# Nanobody edits against a HicB family antitoxin

The target was the HicB family antitoxin component of a toxin-antitoxin system from Lentilactobacillus.

Target sequence: MKRQKNIVIYPAVFDPDVGGINVTFPDVPEAITFGKNDNDAAYYANDVLGLVLANRKNLPKSSTVKDIKLTDGQYVVMIAVDLDEAKKKIKSPTVRKNTTIPADLDEKAREAGINFSEVLTEALKDKLDE

Starting nanobody, numbered sequentially: EVQLVESGGRLVRTGGSLRLSCAASGRTISTYAMGWFRQAPGKEREVVAAINSDGSNSWHADFVKGRFTISRDNAKNTVYLQMNSLKPEDTAVYYCAASPREHGFNVGLYWGQGTQVTVSS

This is the structural model for those sequences.
């Protein structure tokens, strides 16, 4: 079975200004970014769009390019985002936990190159049936 | 962890001016994109203006363009919103926000407590 790609495409408005290019999305007003030049702006446009949409339940409709009103100097760049890849980039928050373990166990674990945070995380997942 | 405290909100008359300040502590904001949001009673929070980490780029929403100006002073760890030609519809709580991304924001933001701006006719 061929996996369907989860690609969404939205028009971005590129607006050159003194320090670079401002990027906004008519259909996603909370997605705002900046770039030094077109390539930089397009890179961050993909990033911010993915960040905003990755976990959204209902996706906004994409505007038709011809219906977007532009002022002098502005132009439209179509930005495609793979939502599955964008979801992978959103990391779960981590917290610091101070704990103690037997000293001989600590020494053995360090010598074996064991990552304490990984082991703790996996053990908690096991205890929580995750 | 960055902490943000807004100040400067008050009652002003239509046509008046006001400058909001957002003092940051805990971390320098020199690598953070910064923004101002507002929320009027019964409305959703909306973005007003945004500025990149070194202040070289700024963006303003159309409903405030020409009237409001975002700026930053990284040496003072502070962000400003200069508000001119105020209208009653600008009445809202104004929030400062910081994004750990240098170039844009909308999730994972650090928020201030807000400062009330009231514009009377």
């Amino acid at each position: 079975m061929k996996r369907q790609k989860n690609i969404v495409i939205y028009p971005a408005v590129f607006d050159p200004d003194v320090g670079g290019i401002n990027v906004t999305f008519p259909d996603v007003p909370e997605a705002i970014t900046f770039g030094k030049n077109d390539n930089d702006a397009a890179y961050y446009a993909n990033d911010v769009l993915g960040l905003v949409l990755a976990n959204r339940k209902n996706l906004p409709k994409s505007s038709t390019v011809k219906d977007i009103k532009l002022t002098d100097g502005q132009y439209v760049v179509m930005i495609a985002v793979d939502l599955d890849e964008a979801k992978k980039k959103i990391k779960s928050p981590t917290v610091r936990k101070n704990t103690t373990i037997p000293a001989d166990l600590d020494e053995k674990a360090r010598e074996a190159g064991i990552n304490f945070s990984e082991v703790l995380t996996e053990a908690l997942k096991d205890k929580l049936d995750e | 962890e960055v902490q943000l405290v807004e100040s400067g909100g008050r009652l002003v008359r239509t046509g008046g001016s006001l400058r909001l300040s957002c003092a940051a502590s805990g971390r320098t904001i020199s690598t953070y994109a910064m923004g101002w949001f507002r929320q009027a009673p019964g409305k959703e929070r909306e973005v007003v203006a945004a500025i990149n980490s070194d202040g070289s780029n700024s963006w303003h929403a159309d409903f405030v363009k020409g009237r409001f100006t975002i700026s930053r002073d990284n040496a003072k760890n502070t962000v400003y919103l200069q508000m001119n030609s105020l209208k009653p519809e600008d009445t809202a709580v104004y929030y400062c926000a910081a994004s750990p991304r240098e170039h844009g924001f909308n999730v994972g933001l650090y928020w201030g407590q807000g400062t009330q701006v009231t514009v009377s006719s």

All structures and changes in binding were computed, not measured.

## 1. Positions 103 and 104

The first mutant changed H to M at position 103 and G to I at position 104, in the binder's CDR3 loop. H103 had packed against target Y44 and hydrogen-bonded through its backbone to target T33, while G104 had grazed target I32 and T33.

Following these edits, the complex was predicted to be more stable, and the mutant became the baseline. M103 only brushed target I32, T33 and Y44, and I104 lightly met target I32 and V48. Added hydrophobic surface may have helped, although such faint contacts explained little.

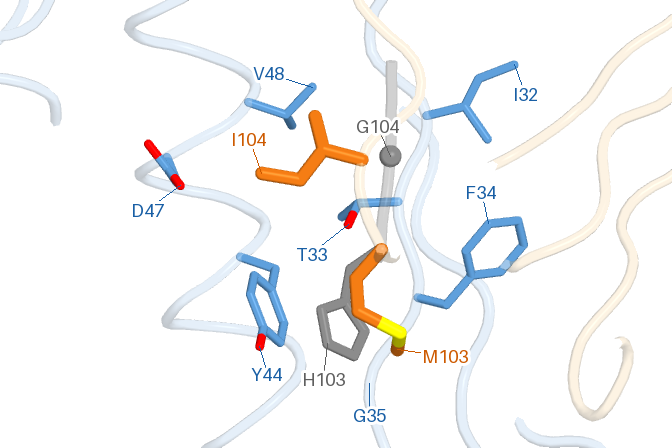
H to M at position 103 and G to I at position 104 near target I32, Y44 and V48, with old side chains gray, new ones orange and target residues blue. Throughout, dashed lines are the polar contacts of just the one model drawn; the description keeps to bonds found in a majority of the models.

## 2. Positions 50, 56, 58 and 101

This mutant combined A to V at position 50, S to N at 56 and S to Y at 58 in CDR2 with R to M at 101 in CDR3. A50 had grazed target I32 and F34, and S56 target G19. The S58 backbone had hydrogen-bonded to target N22, while R101 had formed a salt bridge with target D47 and rested against L51.

The main finding was a greatly weakened predicted interaction, so the baseline stayed. No reliable binding geometry emerged. Methionine cannot form a salt bridge, but bulkier CDR2 residues could also have been responsible.

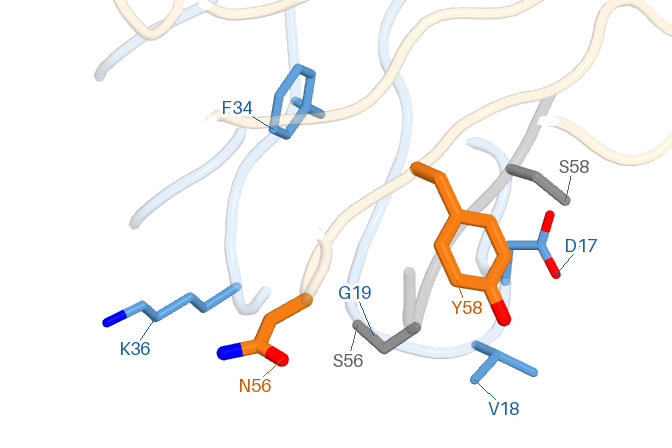
S to Y at position 58 and S to N at 56, with target G19 and F34.

## 3. Positions 51 and 52

The CDR2 edits were I to L at position 51 and N to E at 52. I51 had skimmed target F34, and N52 had packed against it.

With these edits, the binder was predicted to grip the target far worse, and neither was kept. Its placement became uncertain. A longer, charged side chain may have suited the nonpolar ring poorly.

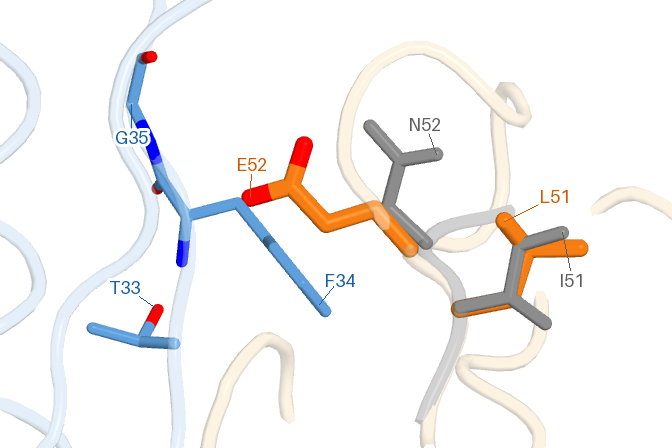
N to E at position 52 and I to L at 51, overlaid on the baseline pose near target F34.

## 4. Positions 103 to 106

This mutant changed M to Q at position 103, I to F at 104, F to H at 105 and N to F at 106. The old residues had made light contacts spanning target E30 to T33, Y44 and V48.

The combination merited attention because it impaired predicted binding, and it was dropped. Without a dependable model of the complex, crowding by the two new phenylalanines remained only a possibility.

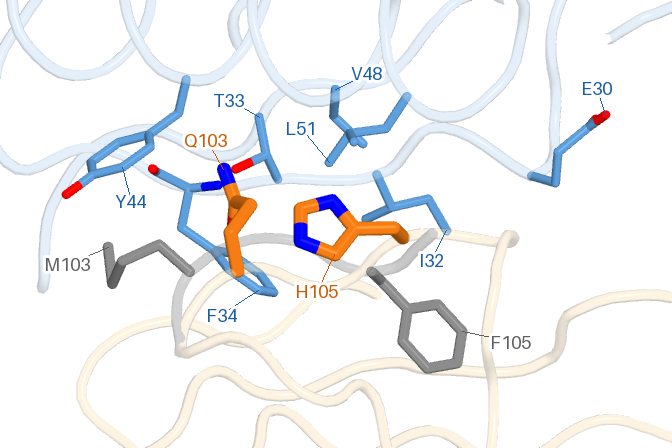
M to Q at position 103 and F to H at 105, overlaid on the baseline pose near target I32 and Y44.

## 5. Positions 104 and 106

The edits were I to S at position 104 and N to F at 106. I104 had brushed target I32 and V48, and N106 target E30.

Following these edits, the modelled complex was much less stable, and the baseline stood. The binder could not be placed reliably. Serine may have matched its hydrophobic neighbours poorly, as may phenylalanine its acidic one.

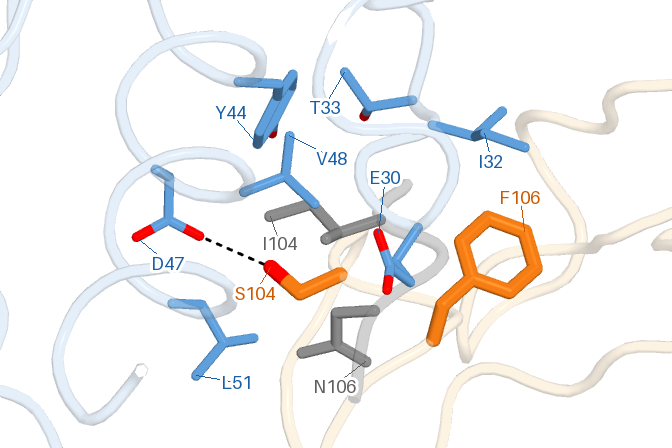
I to S at position 104 and N to F at 106, with target E30, I32 and V48.

## 6. Positions 58, 103, 104 and 106

This mutant changed S to A at position 58, M to H at 103, I to A at 104 and N to G at 106. S58 had hydrogen-bonded to target N22, while the others had lightly touched target E30, I32, T33, Y44 and V48.

With these edits, the predicted grip was about the same, and the baseline was retained. A58 kept the bond, which used its backbone. H103 regained its original contacts, A104 packed against target V48, and G106 grazed target E30. Binder A50 gained packing with target F34, while binder W59 lost it with target I32. Gains and losses may have cancelled.

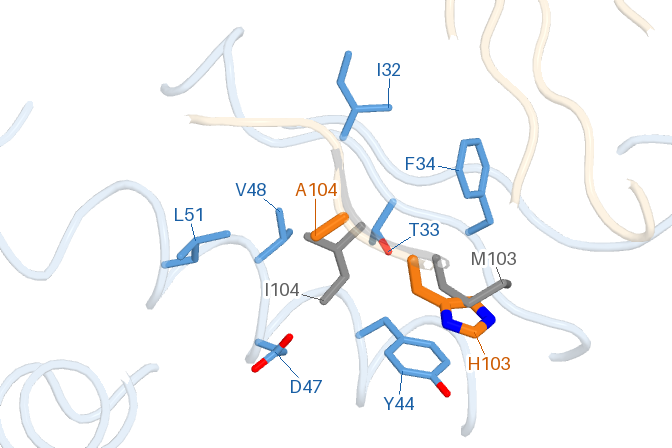
M to H at position 103 and I to A at 104, with target T33, Y44 and V48.

## 7. Positions 104 and 105

The edits were I to R at position 104 and F to I at 105. I104 had skimmed target I32 and V48, and F105 target E30, A31 and V48.

The key result was a much weaker predicted interaction, and both edits were discarded. No trustworthy pose was found. Despite nearby target D47, arginine may have been too long and polar for this partly hydrophobic site.

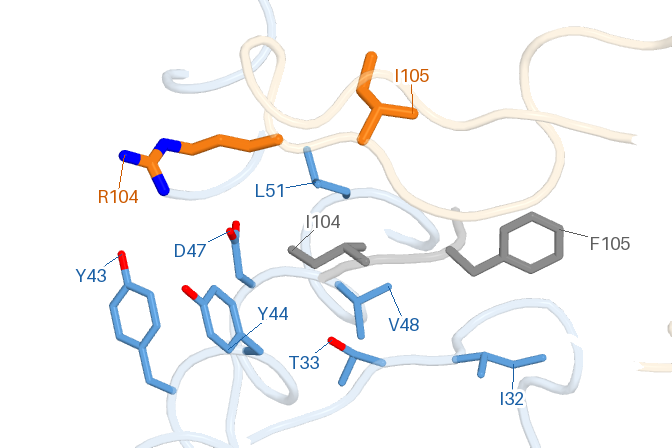
I to R at position 104 and F to I at 105, overlaid on the baseline pose near target I32, D47 and V48.

## 8. Positions 52 and 101

This mutant changed N to D at position 52 and R to I at 101. N52 had rested against target F34, and R101 had contacted target L51 and paired with D47.

The pair was notable for severely impairing predicted binding, and it was rejected. The binding mode was unresolved. An acid beside target F34 and loss of the salt bridge were both plausible causes.

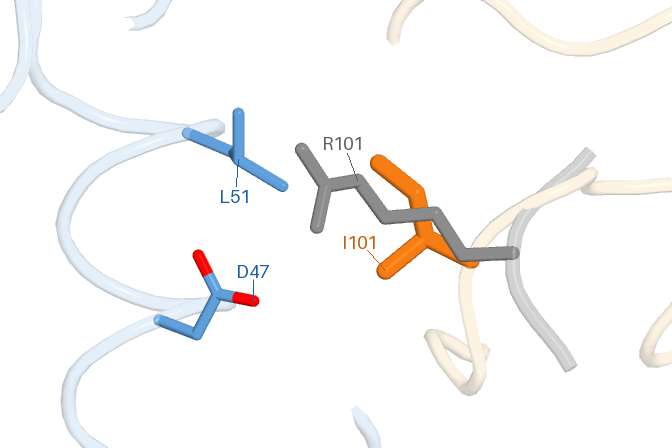
R to I at position 101, overlaid on the baseline pose near target D47 and L51.

## 9. Positions 103 and 106

The edits were M to N at position 103 and N to G at 106. M103 had brushed target I32, T33 and Y44, and N106 target E30.

Following these edits, the complex was predicted to be far more stable, making this mutant the baseline. N103 formed a backbone-to-backbone hydrogen bond with target strand residue F34 and packed against target helix residue Y44. G106 grazed target E30 and V52, while binder A50 and V107 gained packing with target I32 and L51, respectively. Flexible glycine and compact asparagine may together have let CDR3 settle along the strand.

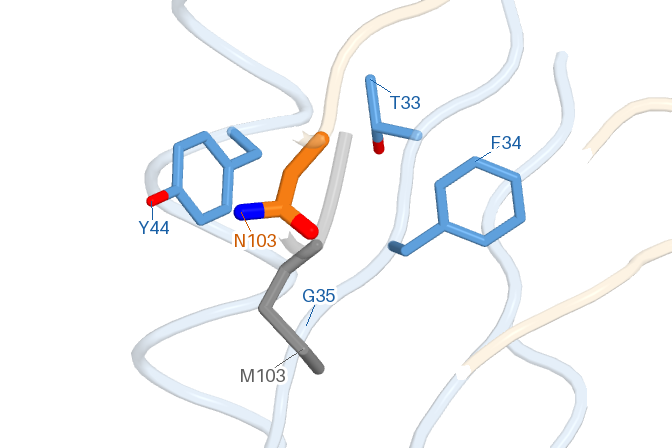
M to N at position 103, with target T33, F34 and Y44.

## 10. Positions 31 and 105

This mutant changed T to V at position 31, in CDR1, and F to M at 105. T31 had lacked persistent target contacts, whereas F105 had packed against target I32 and shared a backbone hydrogen bond with it.

With these edits, the predicted grip was far worse, and the baseline stayed. V31 remained unengaged and M105 kept both interactions, but the binder shifted. Binder A50 moved its packing from target I32 to F34, and binder W59 gained contacts. Binder N57 lost packing with target G19, and binder S58 its bond to target N22. Either edit might have disturbed CDR2 indirectly.

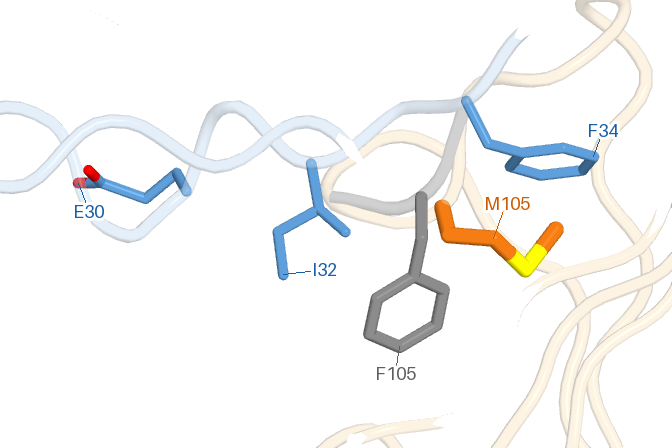
F to M at position 105, with target E30, I32 and F34.

## 11. Positions 56 and 104

The edits were S to H at position 56 and I to Y at 104. S56 had grazed target G19, and I104 had nestled against target Y44, D47 and V48.

The central observation was a sharply weakened predicted interaction, so neither edit was kept. H56 still grazed target G19, while Y104 added packing with target T33 and L51 and a hydrogen bond to D47. However, the binder moved, and its N103 lost the backbone bond to target F34 as its N57 lost packing with target G19. Accommodating the ring probably cost more than its contacts returned.

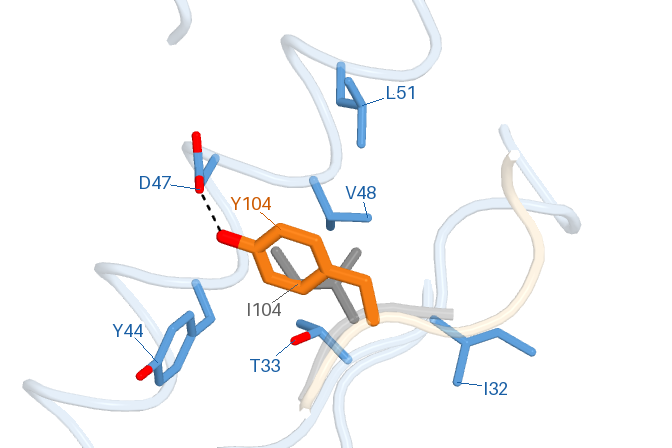
I to Y at position 104, with target Y44, D47, V48 and L51.

## 12. Positions 102, 104, 105 and 107

This mutant changed E to K at position 102, I to Y at 104, F to H at 105 and V to G at 107. E102 had made no lasting contact. I104 had engaged target Y44, D47 and V48, F105 target I32, and V107 target L51.

The set was of interest because it greatly impaired predicted binding, and it was dropped. No credible arrangement emerged, possibly because three hydrophobic contact residues were replaced at once.

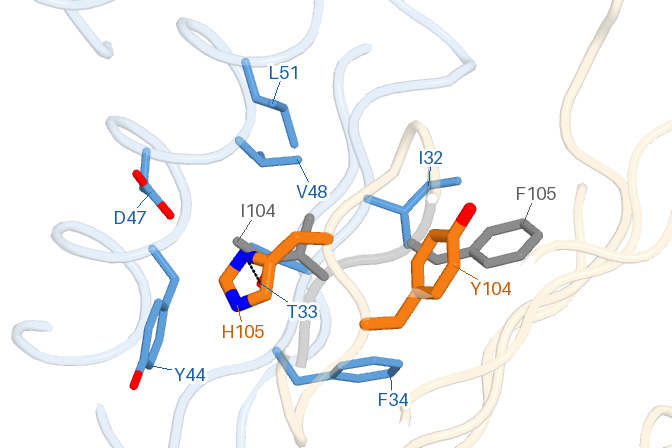
I to Y at position 104 and F to H at 105, with target I32, Y44 and V48.

## 13. Positions 53, 56, 103 and 108

The edits were S to G at position 53, S to Q at 56, N to Q at 103 and G to D at 108. S53 and G108 had made no regular contact, S56 had skimmed target G19, and N103 had engaged target F34 and Y44.

Following these edits, the modelled complex was more stable, and the mutant became the baseline. Q56 and Q103 preserved their predecessors' contacts, G53 and D108 added none, and binder F105 lost its packing with target I32. The contacts did not explain the gain.

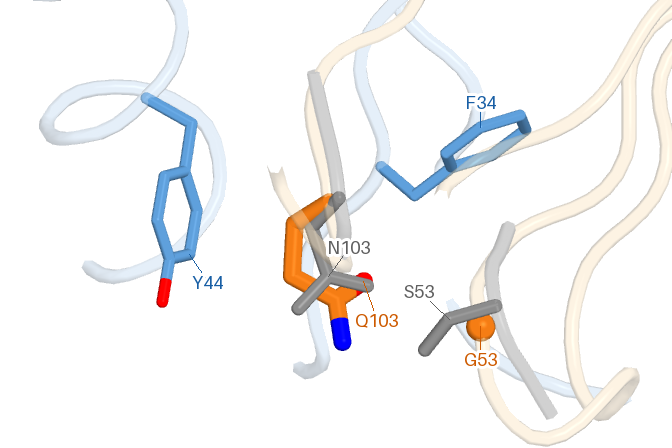
N to Q at position 103 and S to G at 53, with target F34 and Y44.

## 14. Positions 102 and 104

This mutant changed E to K at position 102 and I to F at 104. E102 had lacked a steady partner, while I104 had packed against target T33, Y44, D47 and V48.

With these edits, the binder was expected to grip far worse, and the baseline stood. F104 hydrogen-bonded through its backbone to target T33 and lay against target F34. Losing the helix packing was a likely cause, although the charge reversal could have contributed.

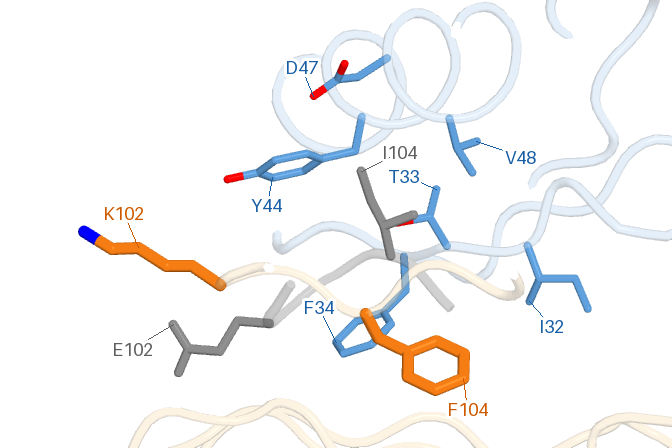
I to F at position 104 and E to K at 102, with target T33, F34 and Y44.

## 15. Positions 104 to 107

The edits were I to F at position 104, F to L at 105, G to F at 106 and V to S at 107. I104 and V107 had packed against the target helix, F105 had hydrogen-bonded to target I32, and G106 had brushed target E30 and A31.

The essential result was a far weaker predicted interaction, and the edits were discarded. The pose was uncertain. Bulky rings at 104 and 106 may have kept the loop from seating.

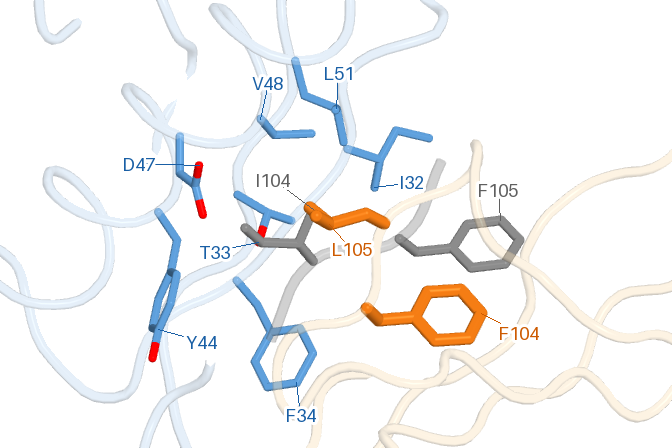
I to F at position 104 and F to L at 105, with target I32, Y44 and V48.

## 16. Positions 59 and 103

This mutant changed W to T at position 59 and Q to N at 103. W59 had lain against target N22, T24 and I32, and Q103 had engaged target F34 and Y44.

The pair deserved a look because it impaired predicted binding, leaving the baseline unchanged. Both positions kept their contacts, N103 added hydrogen bonds to target T33 and Y44, and CDR2 gained bonds to target G19 and G20. However, binder V47 and I104 lost packing with target I32 and T33, respectively. Since asparagine had served earlier at 103, losing tryptophan's broad surface seemed the likelier cause.

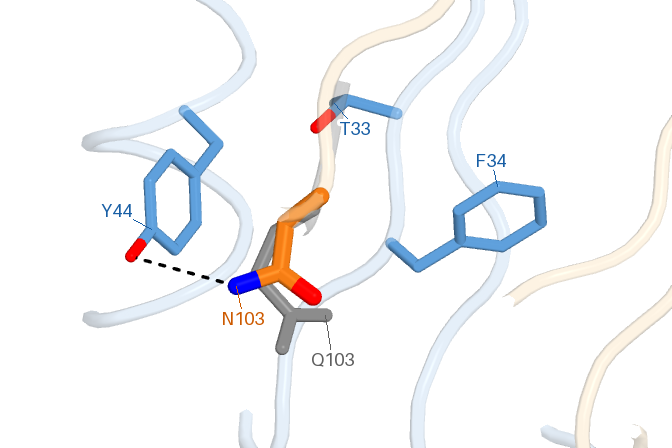
Q to N at position 103, with target T33, F34 and Y44.

## Final design and target preferences

Mutant 13 was the best overall, with a confidently modelled interface and far better predicted binding than the start. It carried G53, Q56, Q103, I104, G106 and D108.

Final sequence: EVQLVESGGRLVRTGGSLRLSCAASGRTISTYAMGWFRQAPGKEREVVAAINGDGQNSWHADFVKGRFTISRDNAKNTVYLQMNSLKPEDTAVYYCAASPREQIFGVDLYWGQGTQVTVSS

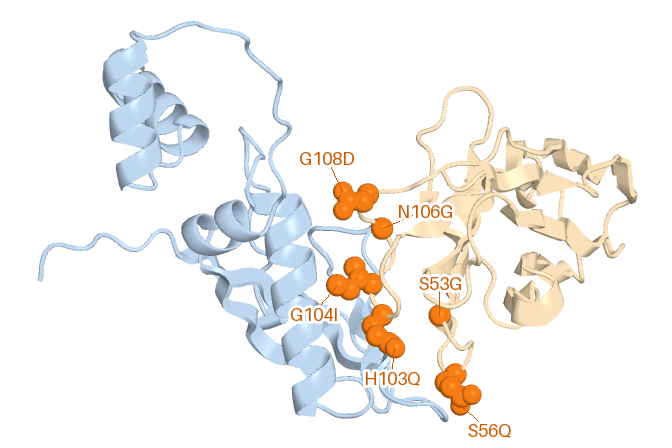
The final complex, with the target pale blue, the binder pale orange and side chains differing from the start as orange spheres.

The predictions favored a binder that combined backbone hydrogen bonds to the target's strands with packing against its helix. Binder S58, Q103 and F105 bonded to target N22, F34 and I32, respectively. On the helix, binder Q103 and I104 covered target Y44, I104 also reached target D47 and V48, and binder R101 and V107 met target L51. Binder V47 (framework), A50 and W59 supplied nonpolar surface for target I32, while binder N52 and N57 lay against target F34.

The preferred binder side chains were an amide at 103, a medium aliphatic group at 104 and glycine at 106, with aromatics retained at 59 and 105. Arginine at 101 also appeared worth keeping, although its salt bridge was absent from the final model. Because edits always came in groups, these preferences remained inferences. On that basis, the predictions argued against acids at 52, aromatic rings, arginine or serine at 104, and phenylalanine at 106.